Engineer: A loop phenylalanine, the first of two in a row, stands out in this largely nonpolar site on the [ribosomal protein bS18]-alanine N-acetyltransferase from Acetobacter.

The target sequence is: MEILPVSAPHGGLLAALHAASFPPADQWDEDAMQSLLSSPGVAAAVGVKDGTPAGFIMIRSVAGEAEILTLCVVPFFRRQGVAQALLAWALLTAQTDQVEQMFLEVSVLNAGAKTLYEKAGFAKAGLRRSYYPDGSDALVLSKRLDD

The starting minibinder, 89 residues long, is: MSLFELIKKSGFSAEELNRLFEENRERIREFAREHGIELKEANFPKVYPLSKDGGILAVVPNFRPELREKRKAFLEFLKEILEEALRAQ

Folding the sequences together gives this model.
Amino acid sequence: MEILPVSAPHGGLLAALHAASFPPADQWDEDAMQSLLSSPGVAAAVGVKDGTPAGFIMIRSVAGEAEILTLCVVPFFRRQGVAQALLAWALLTAQTDQVEQMFLEVSVLNAGAKTLYEKAGFAKAGLRRSYYPDGSDALVLSKRLDD
Amino acid sequence: MSLFELIKKSGFSAEELNRLFEENRERIREFAREHGIELKEANFPKVYPLSKDGGILAVVPNFRPELREKRKAFLEFLKEILEEALRAQ
């Protein structure tokens, strides 16, 4: 499996992968992807398996901190190590850019994502009550990269 | 040889491959219909140049894991289309 960095010209590719991974109400379109990819501090990569794009990760780094903006894997390639490889790329990229800490937010209802990040060494850093429109809380997870 | 290996060996650009798939749109849609494959405009086969050095990726319809045999058949059909185009050169 290959992990390949992408940039603003690949906004359509990321939009296609996002649409395959999320319900329509949660999807980011091509214009949104291009805008994010052109933003300062944003880095993204696509996971490629058997010559086919399988998912992507996007992070944003500012002032020694990074945030995972999204991580998705299309259904066909789930539970085949794609998410783990994308996350490893993000951690290495952030470390190479001298990022000291990485954060993310995940619904407390998303046990699968919580498990993925905990196995990668993320720990609970906080809770944002009633963060999502459905009233659910967001679990804030973080990982130190400088130790 | 897989479709993806043939794409790399073909010498076709991403633009040429996308034109080929568009020229064969009706054949691809009929194949999908006959095999119970849901083919929407948003997931119609498309090829993206990925790197500054000319890497090419083919996006195919998003198949669920239990549809592995349908995915295999669909990829073989796209490969036939590419093989026909190579023979016509």
């Amino acid at each position: 499996m290959e992990i390949l960095p992408v940039s603003a010209p690949h906004g359509g590719l990321l939009a296609a992968l996002h649409a395959a991974s999320f319900p329509p109400a949660d999807q980011w379109d091509e214009d949104a992807m291009q805008s994010l990819l052109s933003s300062p501090g944003v880095a993204a990569a696509v996971g490629v398996k058997d010559g086919t794009p399988a998912g992507f990760i996007m992070i944003r780094s500012v002032a020694g901190e990074a945030e995972i903006l999204t991580l998705c894997v299309v259904p066909f390639f789930r539970r085949q190590g794609v998410a783990q490889a994308l996350l490893a790329w993000a951690l290495l990229t952030a470390q190479t850019d001298q990022v000291e800490q990485m954060f993310l937010e995940v619904s407390v209802l998303n046990a699968g994502a919580k498990t993925l990040y905990e196995k990668a060494g993320f720990a609970k850093a906080g809770l944002r009550r009633s963060y999502y429109p459905d009233g659910s809380d967001a679990l804030v997870l973080s990982k130190r990269l400088d130790d | 040889m897989s479709l993806f290996e043939l794409i790399k060996k073909s010498g076709f650009s991403a633009e040429e491959l996308n034109r080929l798939f568009e020229e064969n749109r009706e054949r691809i849609r009929e194949f999908a219909r006959e095999h119970g494959i849901e083919l929407k405009e948003a997931n119609f086969p498309k090829v993206y140049p990925l790197s500054k050095d000319g890497g090419i990726l083919a996006v195919v319809p998003n198949f669920r894991p239990e549809l592995r045999e349908k995915r295999k058949a669909f990829l073989e059909f796209l490969k036939e289309i590419l093989e026909e185009a190579l023979r016509a050169q």

Analyst: All the structures and binding effects we discuss are computed predictions, with no laboratory measurement behind them. Each mutant is compared with the template, meaning the best design so far.

Engineer: What does N62H+R68I+R71K do to the starting binder?

Analyst: Predicted binding is reduced. Originally, loop residue Asn62 hydrogen-bonds to the backbone of target Ala20. In the binder's third helix, Arg68 grazes target Phe76, while Arg71 lies against it and hydrogen-bonds to target Thr52. The mutant cannot be placed reliably on the target, and no single mutation can be blamed.

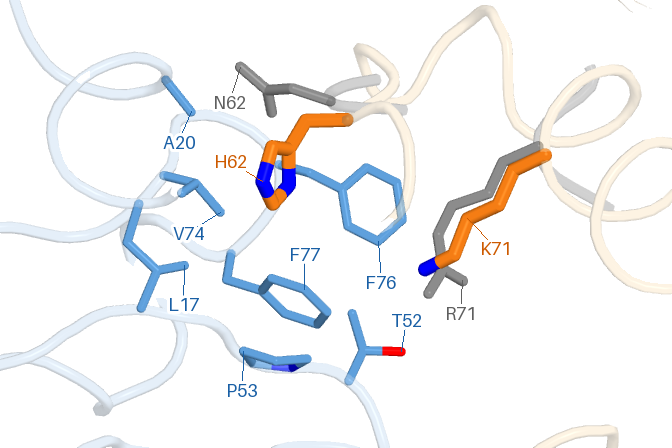
N62H and R71K are shown with old side chains in gray, new ones in orange and target residues, including Ala20, Thr52 and Phe76, in blue. Here and below, any dashes link polar atoms that lie close in one sampled model; the description keeps to bonds found in a majority of the models.

Engineer: What about F4K, in the first helix?

Analyst: It scores below the template. Binder Phe4 rests on target Gly51, and with lysine there is no dependable binding arrangement. Glycine leaves its backbone open to a flat ring, which a flexible, charged chain probably replaces poorly.

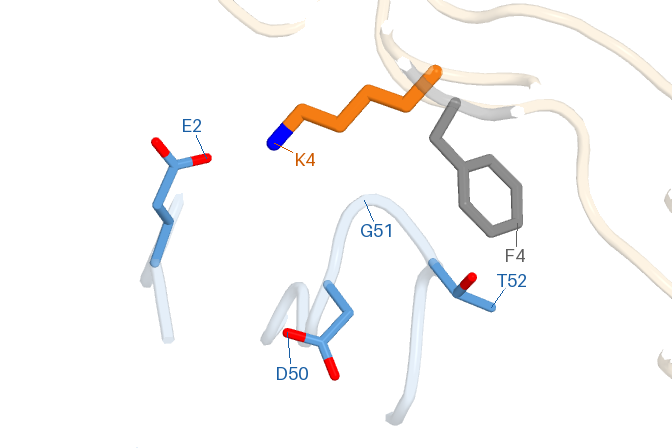
F4K is shown with target Glu2, Asp50, Gly51 and Thr52.

Engineer: How does F4Y+A58F+R71I fare?

Analyst: It is expected to reduce affinity. It adds a hydroxyl to the ring over target Gly51 and removes the group that hydrogen-bonds to target Thr52. It also enlarges Ala58, in the binder's second strand, which only skims target Gly51, Thr52 and Pro53. The mutant's placement is uncertain, and these effects cannot be separated.

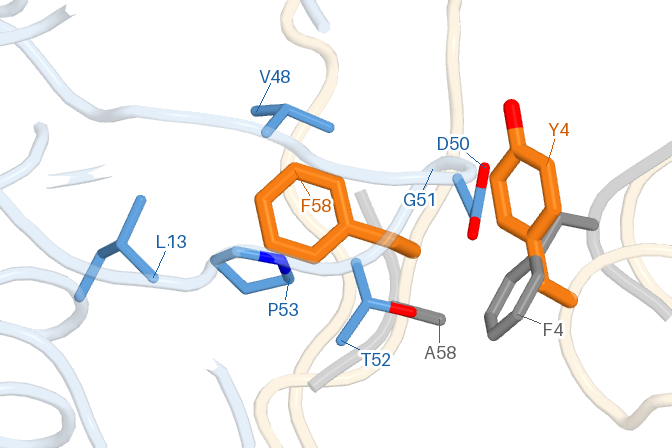
F4Y and A58F are shown with target residues including Gly51, Thr52 and Pro53.

Engineer: And L50F+L67E+R68K?

Analyst: Predicted binding is greatly improved, and this becomes the template. Loop residue Leu50 touches target Leu4 and His10, whereas phenylalanine also reaches Val6 and Leu13. Binder Lys68 settles against target Phe76, which the arginine only brushed, and loop position 67 makes no lasting contact either way. Fuller coverage of a hydrophobic patch by the ring is a plausible reason, though the mutations arrive together.

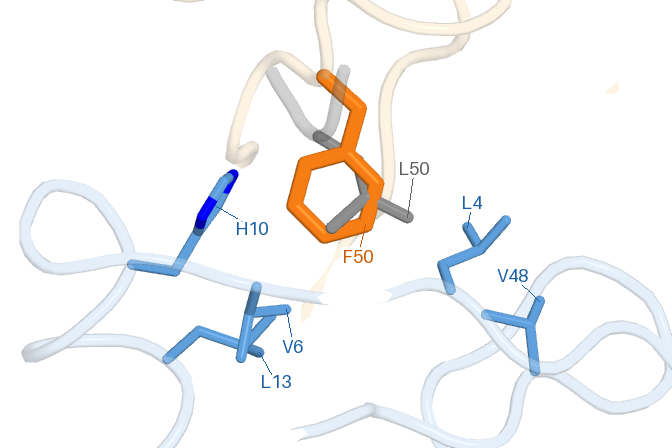
L50F is shown with target Leu4, Val6, His10, Leu13 and Val48.

Engineer: What happens with F50E?

Analyst: Predicted binding is reduced. Glutamate keeps none of the ring's contacts with target Leu4, Val6, His10 and Leu13, and binder Leu57 loses touch with target Val48. A carboxylate is costly to bury, so it probably stays away from this mostly nonpolar patch.

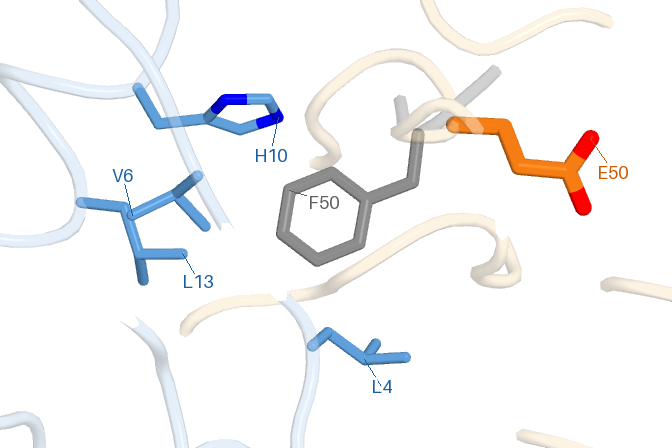
F50E is shown with target Leu4, Val6, His10 and Leu13.

Engineer: How about Y48Q, in the first strand?

Analyst: That scores below the template. Binder Tyr48 lies across target Gly12 and Leu13, while glutamine merely grazes target Pro9. Binder Asn62 also loses its hydrogen bond to target Ala20 and its contact with Pro75, suggesting that the ring helps seat more distant parts of the binder.

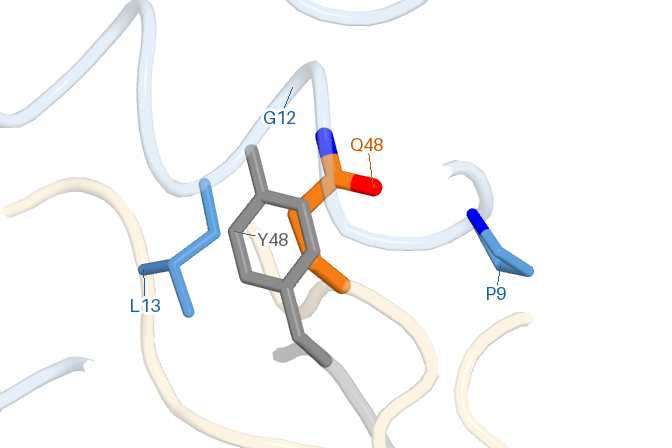
Y48Q is shown with target Pro9, Gly12 and Leu13.

Engineer: And Y48M at the same position?

Analyst: It is expected to reduce affinity sharply. Methionine touches target His10 and Leu13 but gives up Gly12, and binder Asn62 again loses its hydrogen bond. With both a polar and a nonpolar replacement falling short, tyrosine's shape or hydroxyl seems to matter. The contacts don't explain why methionine costs more.

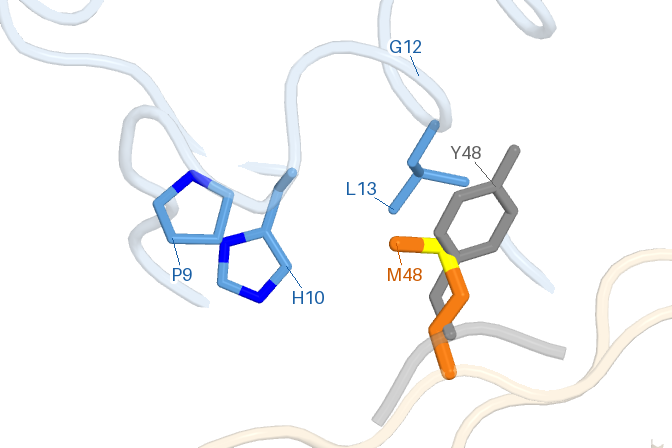
Y48M is shown with target Pro9, His10, Gly12 and Leu13.

Engineer: What does the loop mutation F63Q do?

Analyst: Predicted binding is reduced. Binder Phe63 shares a backbone hydrogen bond with target Phe76, which glutamine hardly reaches. Binder Asn62 also loses its bond to target Ala20 and its contact with Pro75. Glutamine has the same backbone groups, so the ring presumably helps hold the loop in position.

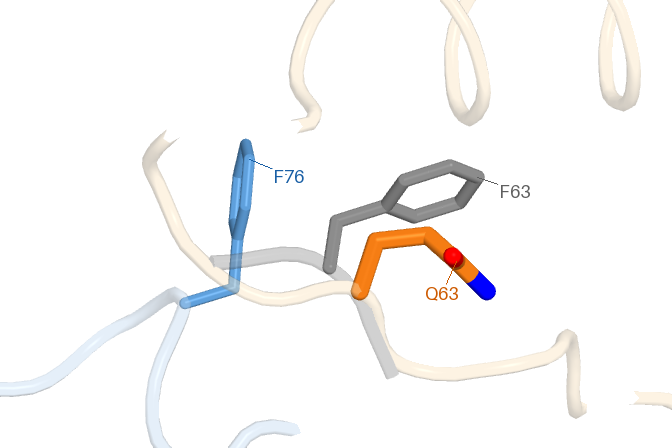
F63Q is shown with target Phe76.

Engineer: Where does R71V land?

Analyst: Far below the template. Binder Arg71 hydrogen-bonds to target Thr52 and leans on Phe76, and with valine no trustworthy complex emerges. A short, branched side chain cannot donate that bond and probably lacks the reach for the ring.

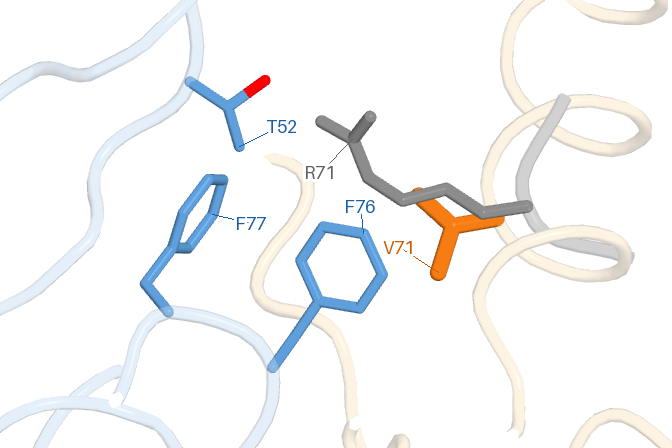
R71V is shown with target Thr52, Phe76 and Phe77.

Engineer: What about R71K alone?

Analyst: Predicted binding is greatly reduced, and the binder again has no reliable placement. Lysine retains the positive charge, so charge alone appears insufficient. Arginine's longer side chain and flat guanidinium group may be what lets it engage target Thr52 and Phe76 together.

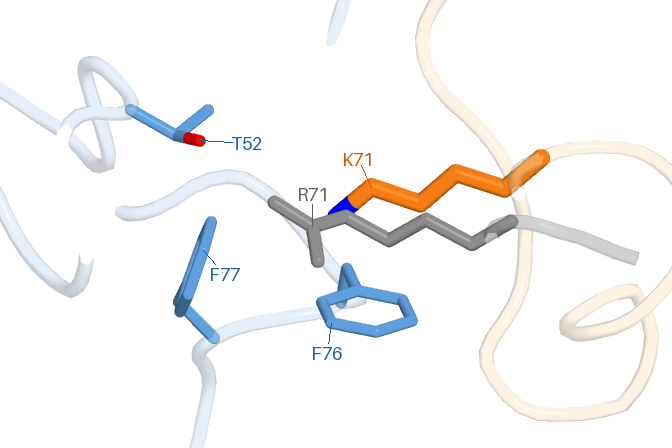
R71K is shown with target Thr52, Phe76 and Phe77.

Engineer: How does F4L+P49Q+F50Y compare?

Analyst: It scores below the template. Binder Leu4 keeps target Gly51 but loses the phenylalanine's contact with Thr52. In the first strand, Pro49's backbone hydrogen bond to target His10 gives way to a faint touch from glutamine. Binder Tyr50 gains a hydrogen bond to the backbone of target Pro5 but leaves Val6 and Leu13. The new bond apparently does not repay the combined losses.

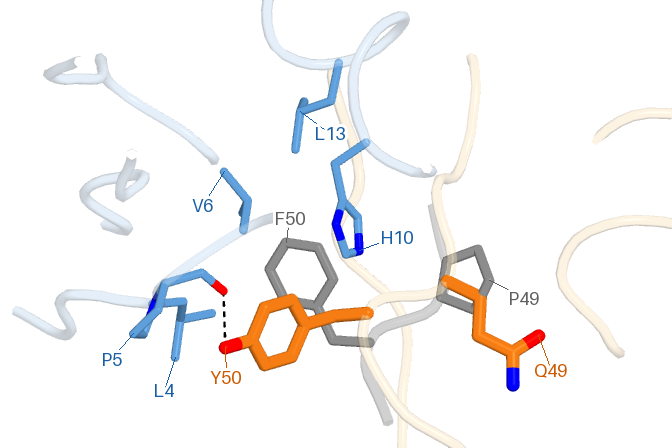
F50Y and P49Q are shown with target Leu4, Pro5, Val6, His10 and Leu13.

Engineer: What comes of D53W, in a loop?

Analyst: It is expected to reduce affinity. Binder Asp53 sits near target Glu2, another negative charge, while tryptophan removes that pairing and rests on target Glu2 and Leu4. Those changes look favorable, so the contacts don't account for the result.

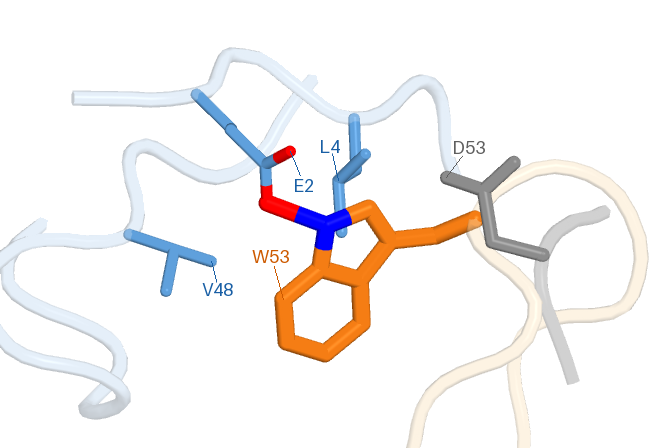
D53W is shown with target Glu2, Leu4 and Val48.

Engineer: And A42E, in another loop?

Analyst: Predicted binding is essentially unchanged, and the template stays. Binder Ala42 only brushes target Ala16, and glutamate makes no persistent contact. The charge can probably remain in water at this peripheral position.

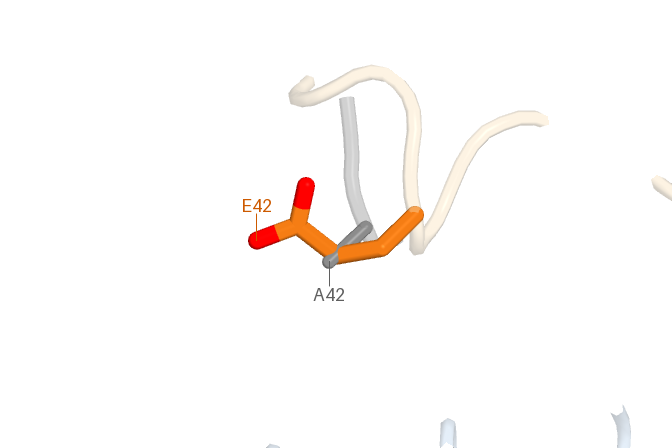
A42E is shown with no target residue close enough to draw.

Engineer: What does L57V do in the second strand?

Analyst: It is expected to enhance affinity, and it is carried forward. Valine touches target Val48 and Pro53 just as leucine does, while binder Phe4 gains contact with target Asp50. Beta-branched residues suit strands, so valine may steady this one or allow a closer fit.

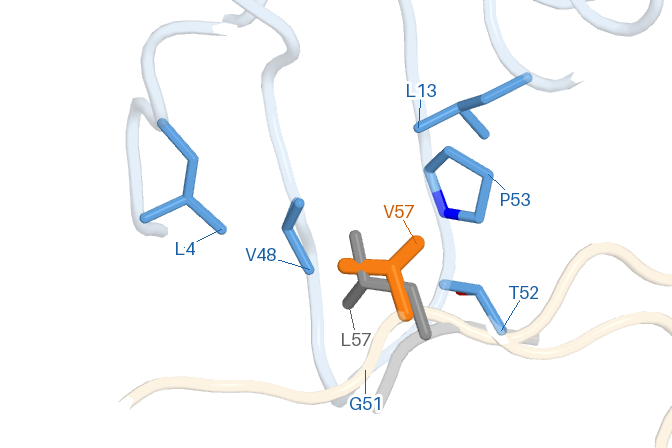
L57V is shown with target residues including Val48 and Pro53.

Engineer: How about F50V+N62V+R71M?

Analyst: That scores far below the template, with no credible docked arrangement. In the template, binder Phe50 covers target Leu4, Val6, His10, Leu13 and now Val46. Binder Asn62 touches target Ala20, and binder Arg71 bridges target Thr52 and Phe76. Losing the arginine could be enough, given its earlier replacements, but this mutant doesn't isolate it.

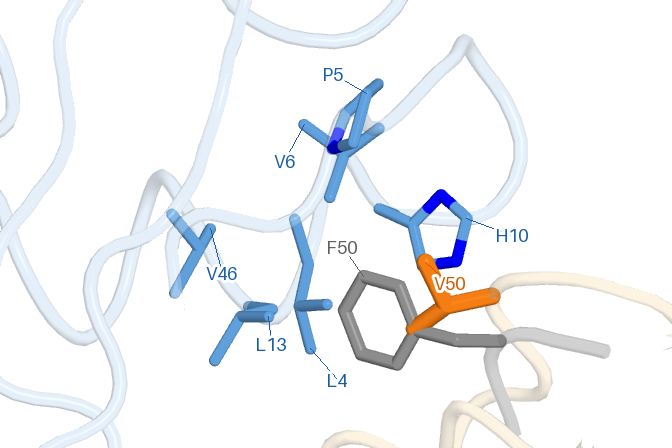
F50V is shown with target residues including Leu4, Val6, His10, Leu13 and Val46.

Engineer: What happens with A58L, in the second strand?

Analyst: Predicted binding is improved, and the mutation joins the template. Alanine and leucine both make a backbone hydrogen bond with target Gly51, so the contacts leave the gain unexplained. Leucine may support the strand better. Phenylalanine appears here only alongside other mutations, so it sets no clear size limit.

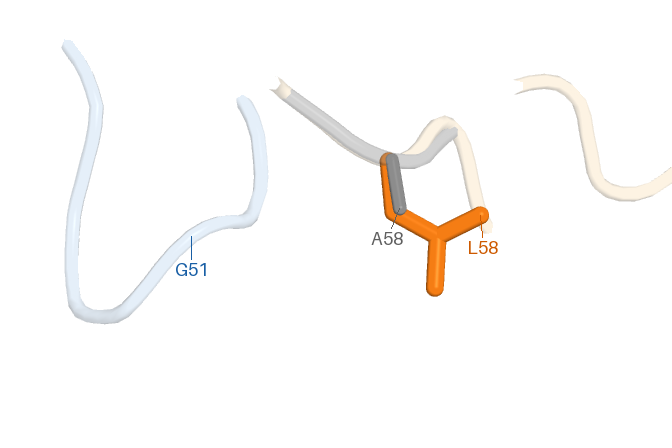
A58L is shown with target Gly51.

Engineer: Which design comes out best overall?

Analyst: The one carrying L50F+L57V+A58L+L67E+R68K. It scores far above the start, and its interface is predicted with confidence.

Its sequence is: MSLFELIKKSGFSAEELNRLFEENRERIREFAREHGIELKEANFPKVYPFSKDGGIVLVVPNFRPEEKEKRKAFLEFLKEILEEALRAQ

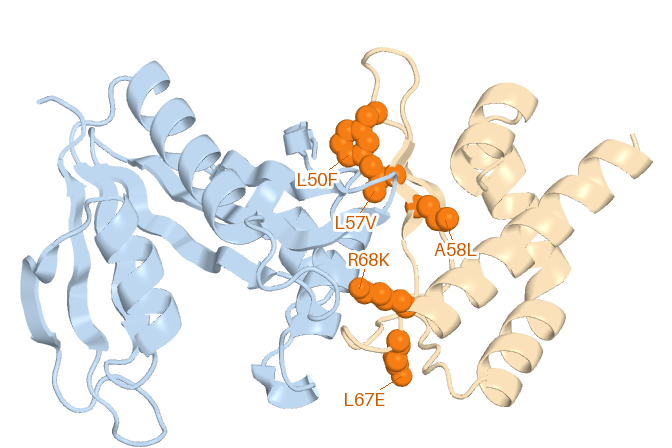
The whole final complex is shown with the target in pale blue, the binder in pale orange and side chains that differ from the start as orange spheres.

Engineer: So what does this target want from a binder?

Analyst: The predictions favor aromatic side chains at several binder positions: Phe50 on the patch around target Leu4, Val6 and Leu13, Tyr48 over target Gly12 and Leu13, Phe4 against target Gly51, and Phe63 beside target Phe76. In the final design, Tyr48 also hydrogen-bonds to the backbone of target Leu13. Binder position 71 calls specifically for arginine, linking target Thr52 and Phe76.

In the binder's second strand, they favor Val57 against target Val48 and Pro53, and Leu58 with its backbone bonded to target Gly51. Binder Lys68 rests on target Phe76, although its own contribution is unresolved, and binder position 42 tolerates a negative charge.

They argue against lysine at binder position 4, glutamate at 50, flexible replacements for the rings at 48 and 63, and tryptophan at 53. The largest predicted losses from single mutations come from putting methionine at 48 and from replacing Arg71, even with lysine.